# Minibinder mutations against a PoNi C-terminal domain-containing protein

The target is a PoNi C-terminal domain-containing protein from Burkholderiales.

Target sequence: MPATRKRALRAIDPDEAARHHELLRGLFAAEVEFRRRLAHDDLGDADWDPAWGEDDDYFENVYWCAWLLFLVGNPADVPAMWRAKYDVEFDLQCGFDIENMLGAGPGRTVAWLRDQGFQEMADGLAHWCEDDSTERLARWSDERRRYFLGS

Starting binder sequence: MSDEEKVYLIIALYKIVDKAYKESVDFSPEIRHALRRAMRILREEFYRLLRRNPELYRIVKSD

This is the structural model for those sequences.
Amino acid sequence: MPATRKRALRAIDPDEAARHHELLRGLFAAEVEFRRRLAHDDLGDADWDPAWGEDDDYFENVYWCAWLLFLVGNPADVPAMWRAKYDVEFDLQCGFDIENMLGAGPGRTVAWLRDQGFQEMADGLAHWCEDDSTERLARWSDERRRYFLGS
Amino acid sequence: MSDEEKVYLIIALYKIVDKAYKESVDFSPEIRHALRRAMRILREEFYRLLRRNPELYRIVKSD
């Protein structure tokens, strides 16, 4: 249930995200599948499930999961994030920030992807990072923190 | 306006509205709800155009 997953996300201290890494991976996979289903239910029909009953359709839960996984900073999470952005549906492609994939930093992330044989992903991230700095990623992460936590 | 031109415009508009939604955290719930509804409408129109004109999926994948 997306409302239950949102409560779990709210309960995770972002400064201790690494302690919850396996939970976050599971929540992320569930939120990606939720967005796939949400996209399917919207094709040619604007009706939402009345059981959600509120203005919040939880579509941003996946972005919250991804930001917390950014804070964990493990490059092994990048292939799942890449597929979520590019292989699911229009909304995710447009709205999923590439910055989420760079928690270990651009250099380490690209090197790990190349070592593991994810050449297309590595090339895409390397191209995106040509003018990037550590400071830009930190500012982006601070904005995500304010957005999700209200501070 | 051709279906192809409409799809490109919808993508551009969606990204603008999505950014506005992310930047509007301190706005009233009414404003935020309106922005989210706009995102849903744009998404619905995007898929309606692609169902009518499936060759446009190639454009989206190339971008």
């Amino acid at each position: 249930m997306p409302a239950t997953r949102k409560r779990a996300l709210r309960a995770i201290d972002p400064d201790e995200a690494a302690r919850h890494h396996e939970l976050l991976r599971g929540l992320f996979a569930a939120e990606v599948e939720f967005r796939r289903r949400l996209a399917h239910d919207d094709l040619g029909d604007a009706d939402w499930d009345p059981a959600w009953g509120e203005d919040d359709d939880y579509f941003e839960n996946v972005y919250w999961c991804a930001w917390l996984l950014f804070l964990v900073g493990n490059p092994a999470d990048v292939p799942a994030m890449w597929r979520a952005k590019y292989d699911v549906e229009f909304d995710l492609q447009c709205g999923f920030d590439i910055e989420n994939m760079l928690g270990a930093g651009p250099g380490r992330t690209v090197a790990w992807l190349r070592d593991q044989g994810f050449q297309e992903m590595a090339d895409g991230l390397a191209h995106w990072c040509e003018d990037d700095s550590t400071e830009r990623l930190a500012r982006w992460s601070d904005e995500r923190r304010r957005y999700f936590l209200g501070s | 306006m051709s279906d192809e031109e409409k799809v490109y415009l919808i993508i551009a508009l969606y990204k603008i509205v999505d950014k506005a939604y992310k930047e509007s955290v301190d706005f009233s719930p009414e404003i935020r709800h309106a922005l989210r509804r706009a995102m849903r409408i744009l998404r619905e129109e995007f898929y309606r155009l692609l169902r009518r004109n499936p060759e446009l999926y190639r454009i989206v994948k190339s971008d």

All complexes here are computer models, so every binding outcome is a prediction, not a measurement.

## Design 1: Y21L

How does Y21L change the starting design's predicted binding?

Result: It erodes predicted binding. Binder Y21, on helix 1, rests against target F59 and E60. With the smaller leucine, the binder cannot be placed reliably, so the cause is uncertain. The start remains the running best.

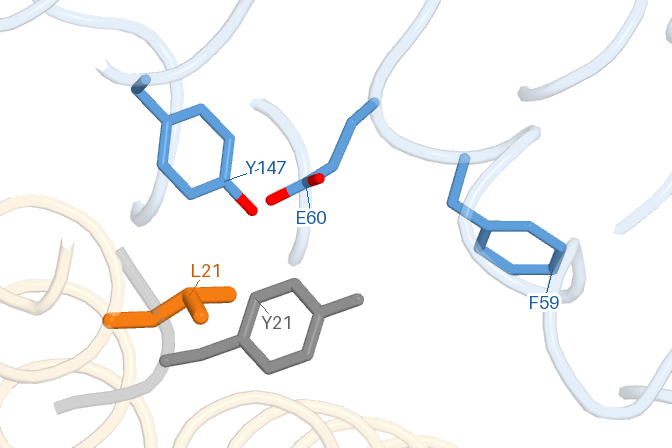
Y21L near target F59, E60 and Y147, with the old side chain gray, the new one orange and target residues blue. These views use one predicted model apiece and draw its polar contacts as dashes; the text goes by what most predictions agree on, which may be fewer bonds.

## Design 2: R36H

In which direction does R36H push predicted binding?

Result: Sharply downward. Binder R36, on helix 2, forms a salt bridge with target D57 and lies against F59. The variant has no dependable pose, perhaps because histidine lacks arginine's reach and steady positive charge.

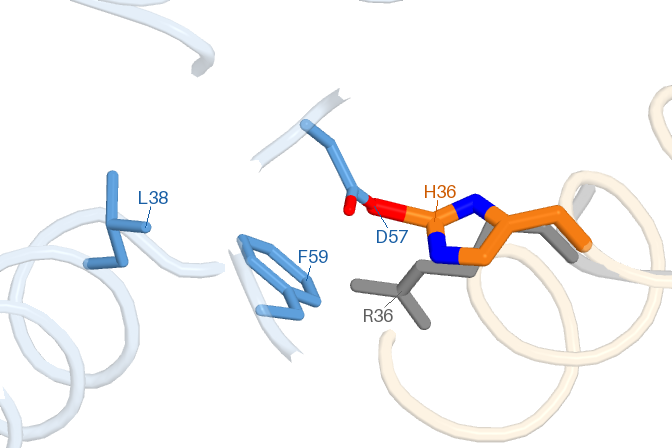
R36H near target L38, D57 and F59.

## Design 3: R43W

Is R43W a predicted upgrade or downgrade?

Result: A large downgrade. Binder R43, on helix 2, packs against target A39, F90 and D91 and forms salt bridges with D42, E89 and D91. A bulky, neutral tryptophan probably suits this acidic patch poorly, and the variant's placement is uncertain.

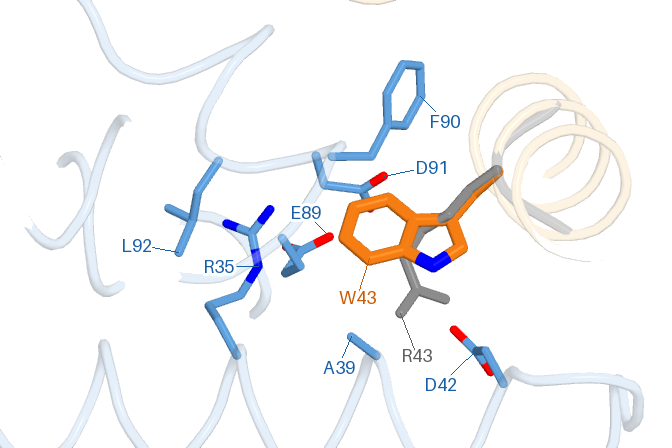
R43W overlaid on the earlier pose, near target D42, E89, F90 and D91.

## Design 4: Y21E and F46G

Would Y21E with F46G make modelled binding worse or better?

Result: Worse. The binder gives up rings that touch target F59 and E60 from position 21, and target F90 from position 46 on helix 2. No reliable complex emerges, and the two effects cannot be separated.

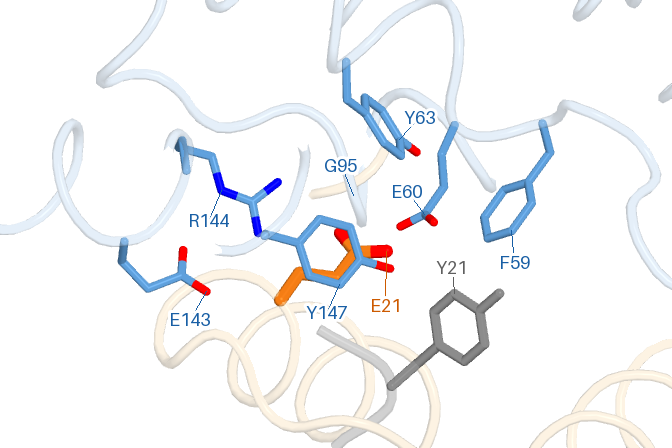
Y21E overlaid on the earlier pose, near target F59, E60 and Y147.

## Design 5: F46A

What does F46A do to predicted binding?

Result: It weakens it. Binder F46 meets target F90, and alanine is probably too small to cover that ring, though the variant's pose is too uncertain to confirm this.

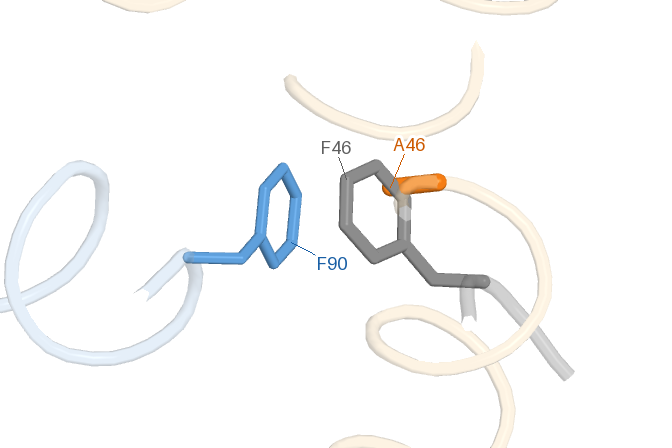
F46A beside target F90.

## Design 6: F46M

Which way does F46M move predicted binding?

Result: Upward. Methionine keeps the contact with target F90, and binder I10 joins in. Binder R43 trades its salt bridge with target D91 for a hydrogen bond to the backbone of target L38, while binder Y47 switches its hydrogen bond from the target F90 backbone to E89. A sizeable but flexible nonpolar side chain may fit best here. F46M is carried into the running best.

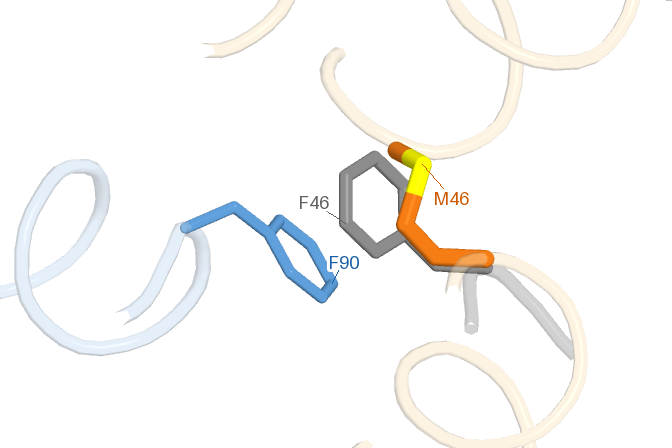
F46M beside target F90.

## Design 7: I11V

For predicted binding, is I11V an upgrade or a downgrade?

Result: Neither; roughly a sideways move. At this helix 1 position, both side chains only graze target F90 and C94. Binder Y47 regains its hydrogen bond to the target F90 backbone without evident benefit, and the running best keeps I11.

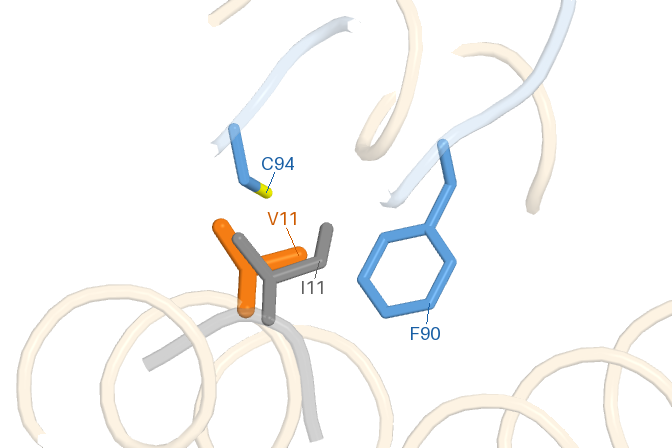
I11V near target F90 and C94.

## Design 8: K15Y and R43M

Would K15Y with R43M be expected to bind worse or better?

Result: Worse. Binder position 15, on helix 1, still touches target C94. Binder M43 packs against target F90 and D91 but lacks arginine's charge and its hydrogen bond to target L38. The pose shifts, bringing binder R36 into a salt bridge with target D91 but also near the like-charged target R35. Either mutation could be responsible.

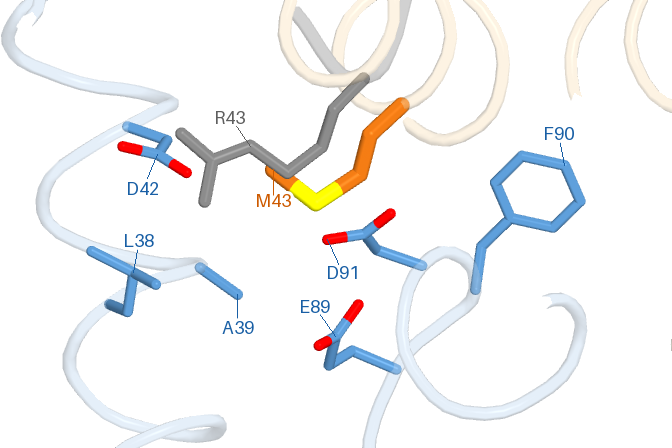
R43M near target L38, F90 and D91.

## Design 9: H33E and L42I

How do H33E and L42I together change predicted binding?

Result: They erode it severely. On helix 2, binder H33 only brushes target G53 and E54, and binder L42 skims target F90. The variant finds no trustworthy pose. Glutamate may repel target E54, or isoleucine may disturb the helix, but neither is tested alone.

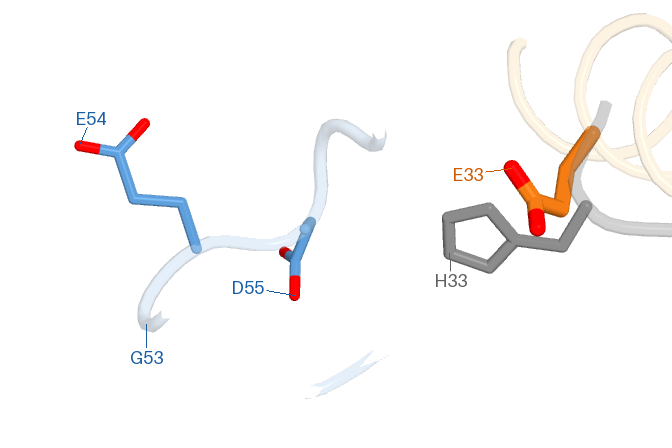
H33E near target G53, E54 and D55.

## Design 10: K15I and K22T

In which direction do K15I and K22T push computed binding?

Result: Far downward. On helix 1, binder K15 rests on target C94, while binder K22 lightly touches a patch including target E60 and D97. Removing positive charge near these acids may hurt, but the variant's placement is uncertain and neither mutation is isolated.

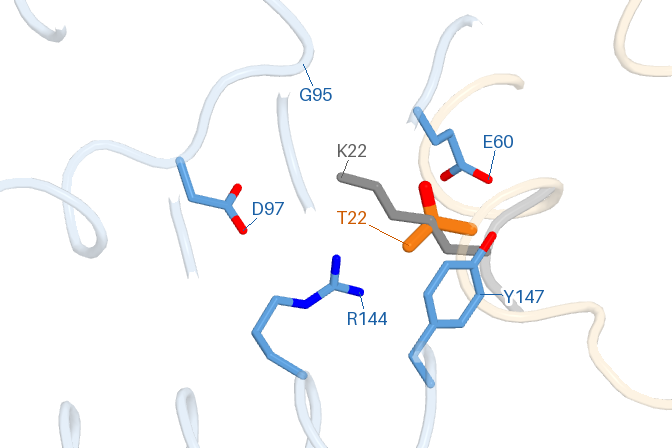
K22T overlaid on the earlier pose, near target E60, G95 and D97.

## Design 11: I11Y

Is I11Y an upgrade or a downgrade in the models?

Result: A downgrade. Tyrosine presses against target F90, which isoleucine only grazes, and the binder shifts. Despite new contacts elsewhere, binder I10 loses target F90, and binder Y21 loses target F59 and E60. The larger ring may displace useful packing.

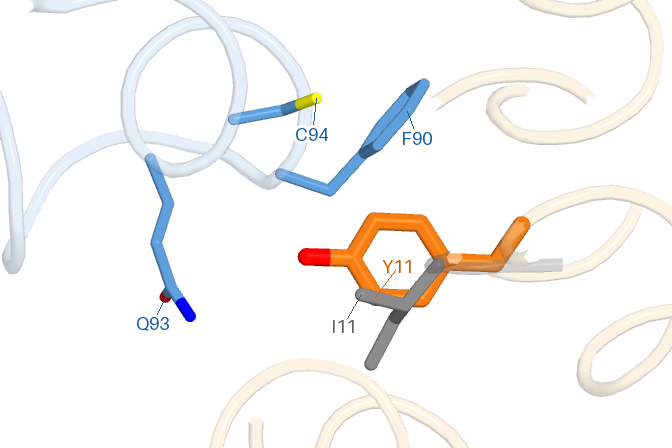
I11Y near target F90, Q93 and C94.

## Design 12: Y21L

With F46M in place, would Y21L make predicted binding worse or better?

Result: Better. The pose shifts, and leucine settles against target Y147 instead of F59 and E60. Binder V25 reaches target R146, and binder R36 exchanges target D57 for a salt bridge with E60 and a hydrogen bond to Y147. Binder R43 lets go of target L38 and F90.

The same mutation hurts in design 1, so its predicted effect depends on the residue at binder position 46. The running best now carries F46M and Y21L.

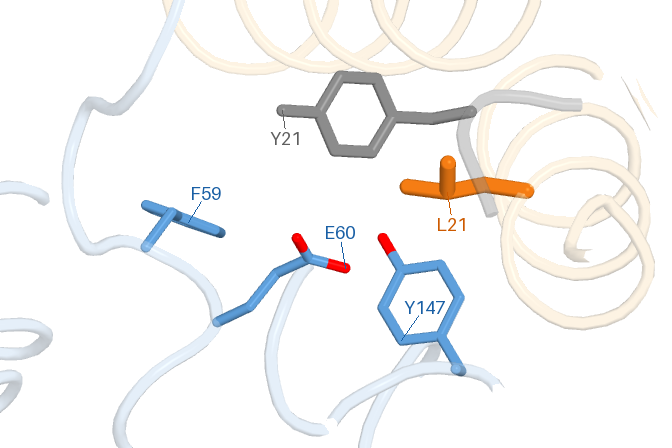
Y21L near target F59, E60 and Y147.

## Design 13: R40H

How does R40H affect predicted binding?

Result: It erodes it. Binder R40, on helix 2, just reaches target D57, whereas histidine makes no lasting contact. Binder D18 also ends up near the like-charged target D97. Even a loosely placed arginine may supply useful attraction.

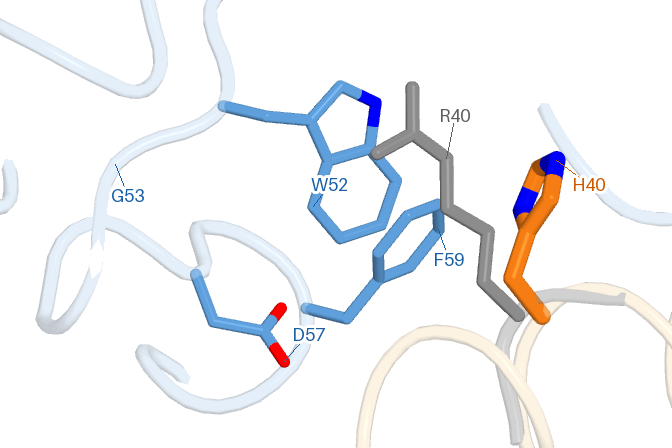
R40H near target W52, G53, D57 and F59.

## Design 14: L21H

Which way does L21H push modelled binding?

Result: Steeply downward. Histidine replaces leucine's packing against target Y147 with hydrogen bonds to target E60 and Y147. Binder R36 loses its bonds to those same partners, and binder R43 swaps target D57 for D91. The new polar side chain appears to compete with binder R36.

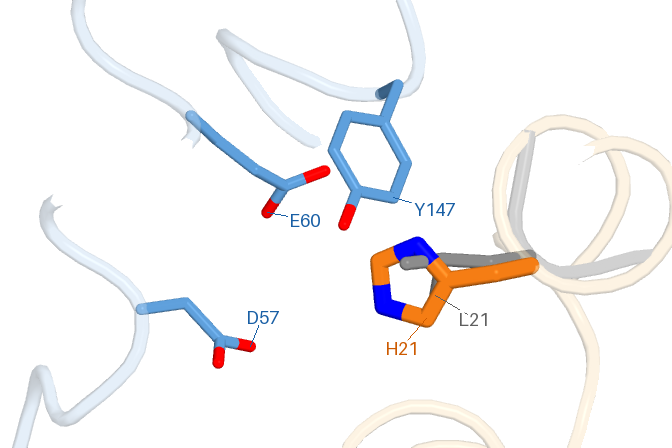
L21H near target D57, E60 and Y147.

## Design 15: R43N

For expected binding, is R43N an upgrade or a downgrade?

Result: A major downgrade. In the running best, binder R43 forms a salt bridge with target D57 and lies against F59 and D91. The short, neutral asparagine yields no reliable pose. Together with the tryptophan and methionine designs, this suggests the position needs both length and positive charge.

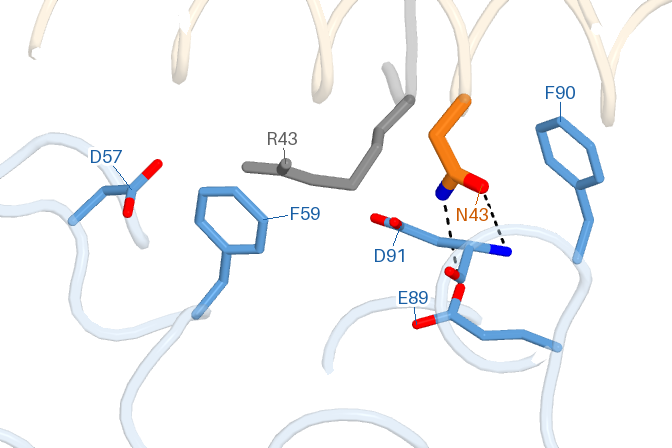
R43N near target D57, F59 and D91.

## Design 16: K61F and D63R

Would K61F with D63R make predicted binding worse or better?

Result: Better. Binder K61, on helix 3, has no consistent partner, but phenylalanine lies across target D87, V88 and E89. At the binder's tail, D63 grazes target Q93, while arginine rests on target Y86. Binder R43 also regains target F90. The wider interface probably helps, though the credit cannot be divided. Both mutations join the running best.

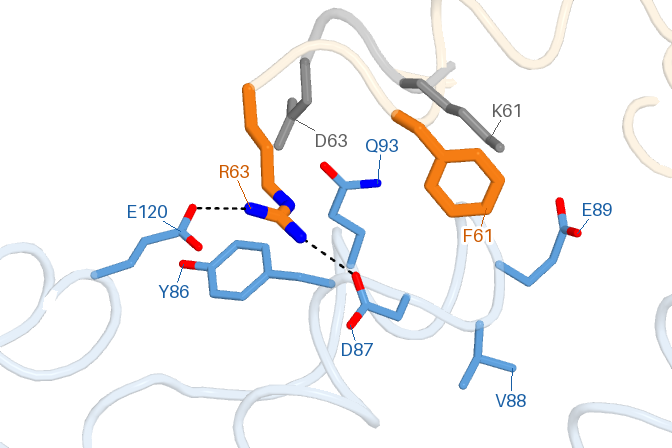
K61F and D63R near target Y86, D87, V88, E89 and Q93.

## Design 17: L21S and E44Q

What do L21S and E44Q do to computed binding?

Result: They weaken it. Serine only skims target E60 and Y147, and binder R43 loses its salt bridge with target D57. Binder position 44, on helix 2, goes from no lasting contact to brushing target D45 and W48. Lost leucine packing is a plausible cause, but is not isolated.

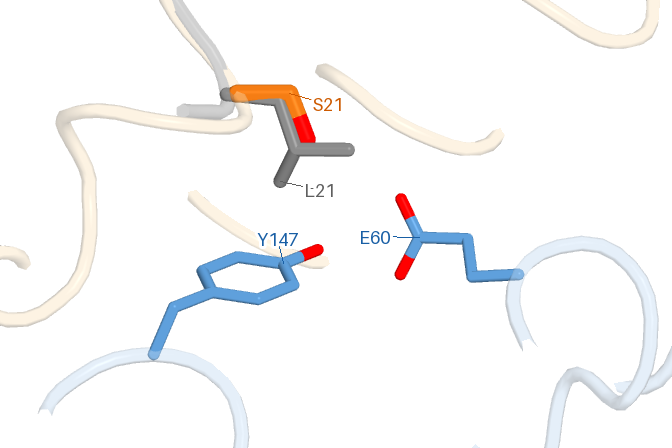
L21S near target E60 and Y147.

## Design 18: D18L

In which direction does D18L move predicted binding?

Result: Strongly downward. On helix 1, leucine packs against target C94 and G95, which aspartate hardly reaches. Other contacts form too, but binder I10 and Y47 lose their packing against target F90, as does binder K22 against target D97. These losses may outweigh the local gain.

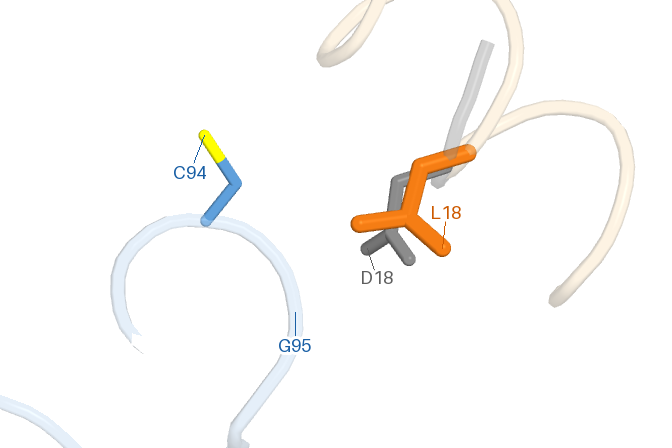
D18L near target C94 and G95.

## Design 19: Y57K

Is Y57K a predicted upgrade or downgrade?

Result: A large downgrade. Binder Y57, on helix 3, lies against target E89 and hydrogen-bonds to it, while lysine finds no steady partner. Binder Y47 and F61 also lose packing against target E89 and D87, respectively. Opposite charge alone seems unable to replace the ring's fit.

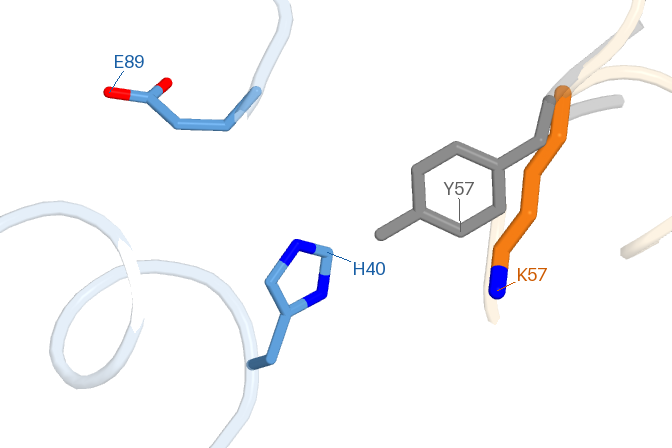
Y57K near target H40 and E89.

## The overall best design

Design 16, carrying Y21L, F46M, K61F and D63R, is predicted to bind far better than the start, and its interface is modelled with confidence.

Final sequence: MSDEEKVYLIIALYKIVDKALKESVDFSPEIRHALRRAMRILREEMYRLLRRNPELYRIVFSR

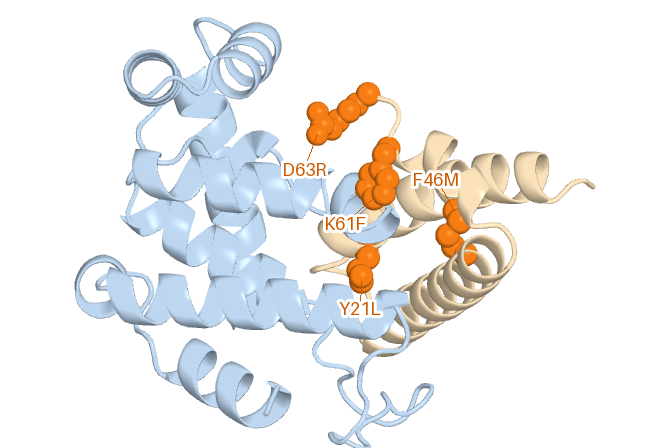
The final complex, with the target pale blue, the binder pale orange and side chains that differ from the start as orange spheres.

## What this target wants from a binder

The predictions favor nonpolar packing around target F90, supplied by binder I10, Y14, M46, Y47 and V60. At binder position 46, methionine outperforms phenylalanine and alanine. With M46 present, they favor leucine at binder position 21, against target Y147.

They also favor long, positive side chains facing the target's acids: binder R36 at target E60, binder R40 and R43 at target D57, and binder K22, never mutated alone, at target D97. Along target Y86 to E89, they favor binder Y57 and the F61 and R63 pair.

The models argue against replacing arginine at binder positions 36, 40 and 43, making position 21 small or polar, or placing tyrosine at 11, leucine at 18 or lysine at 57. Above all, they caution against gaining a local contact at the expense of the packing and salt bridges around it.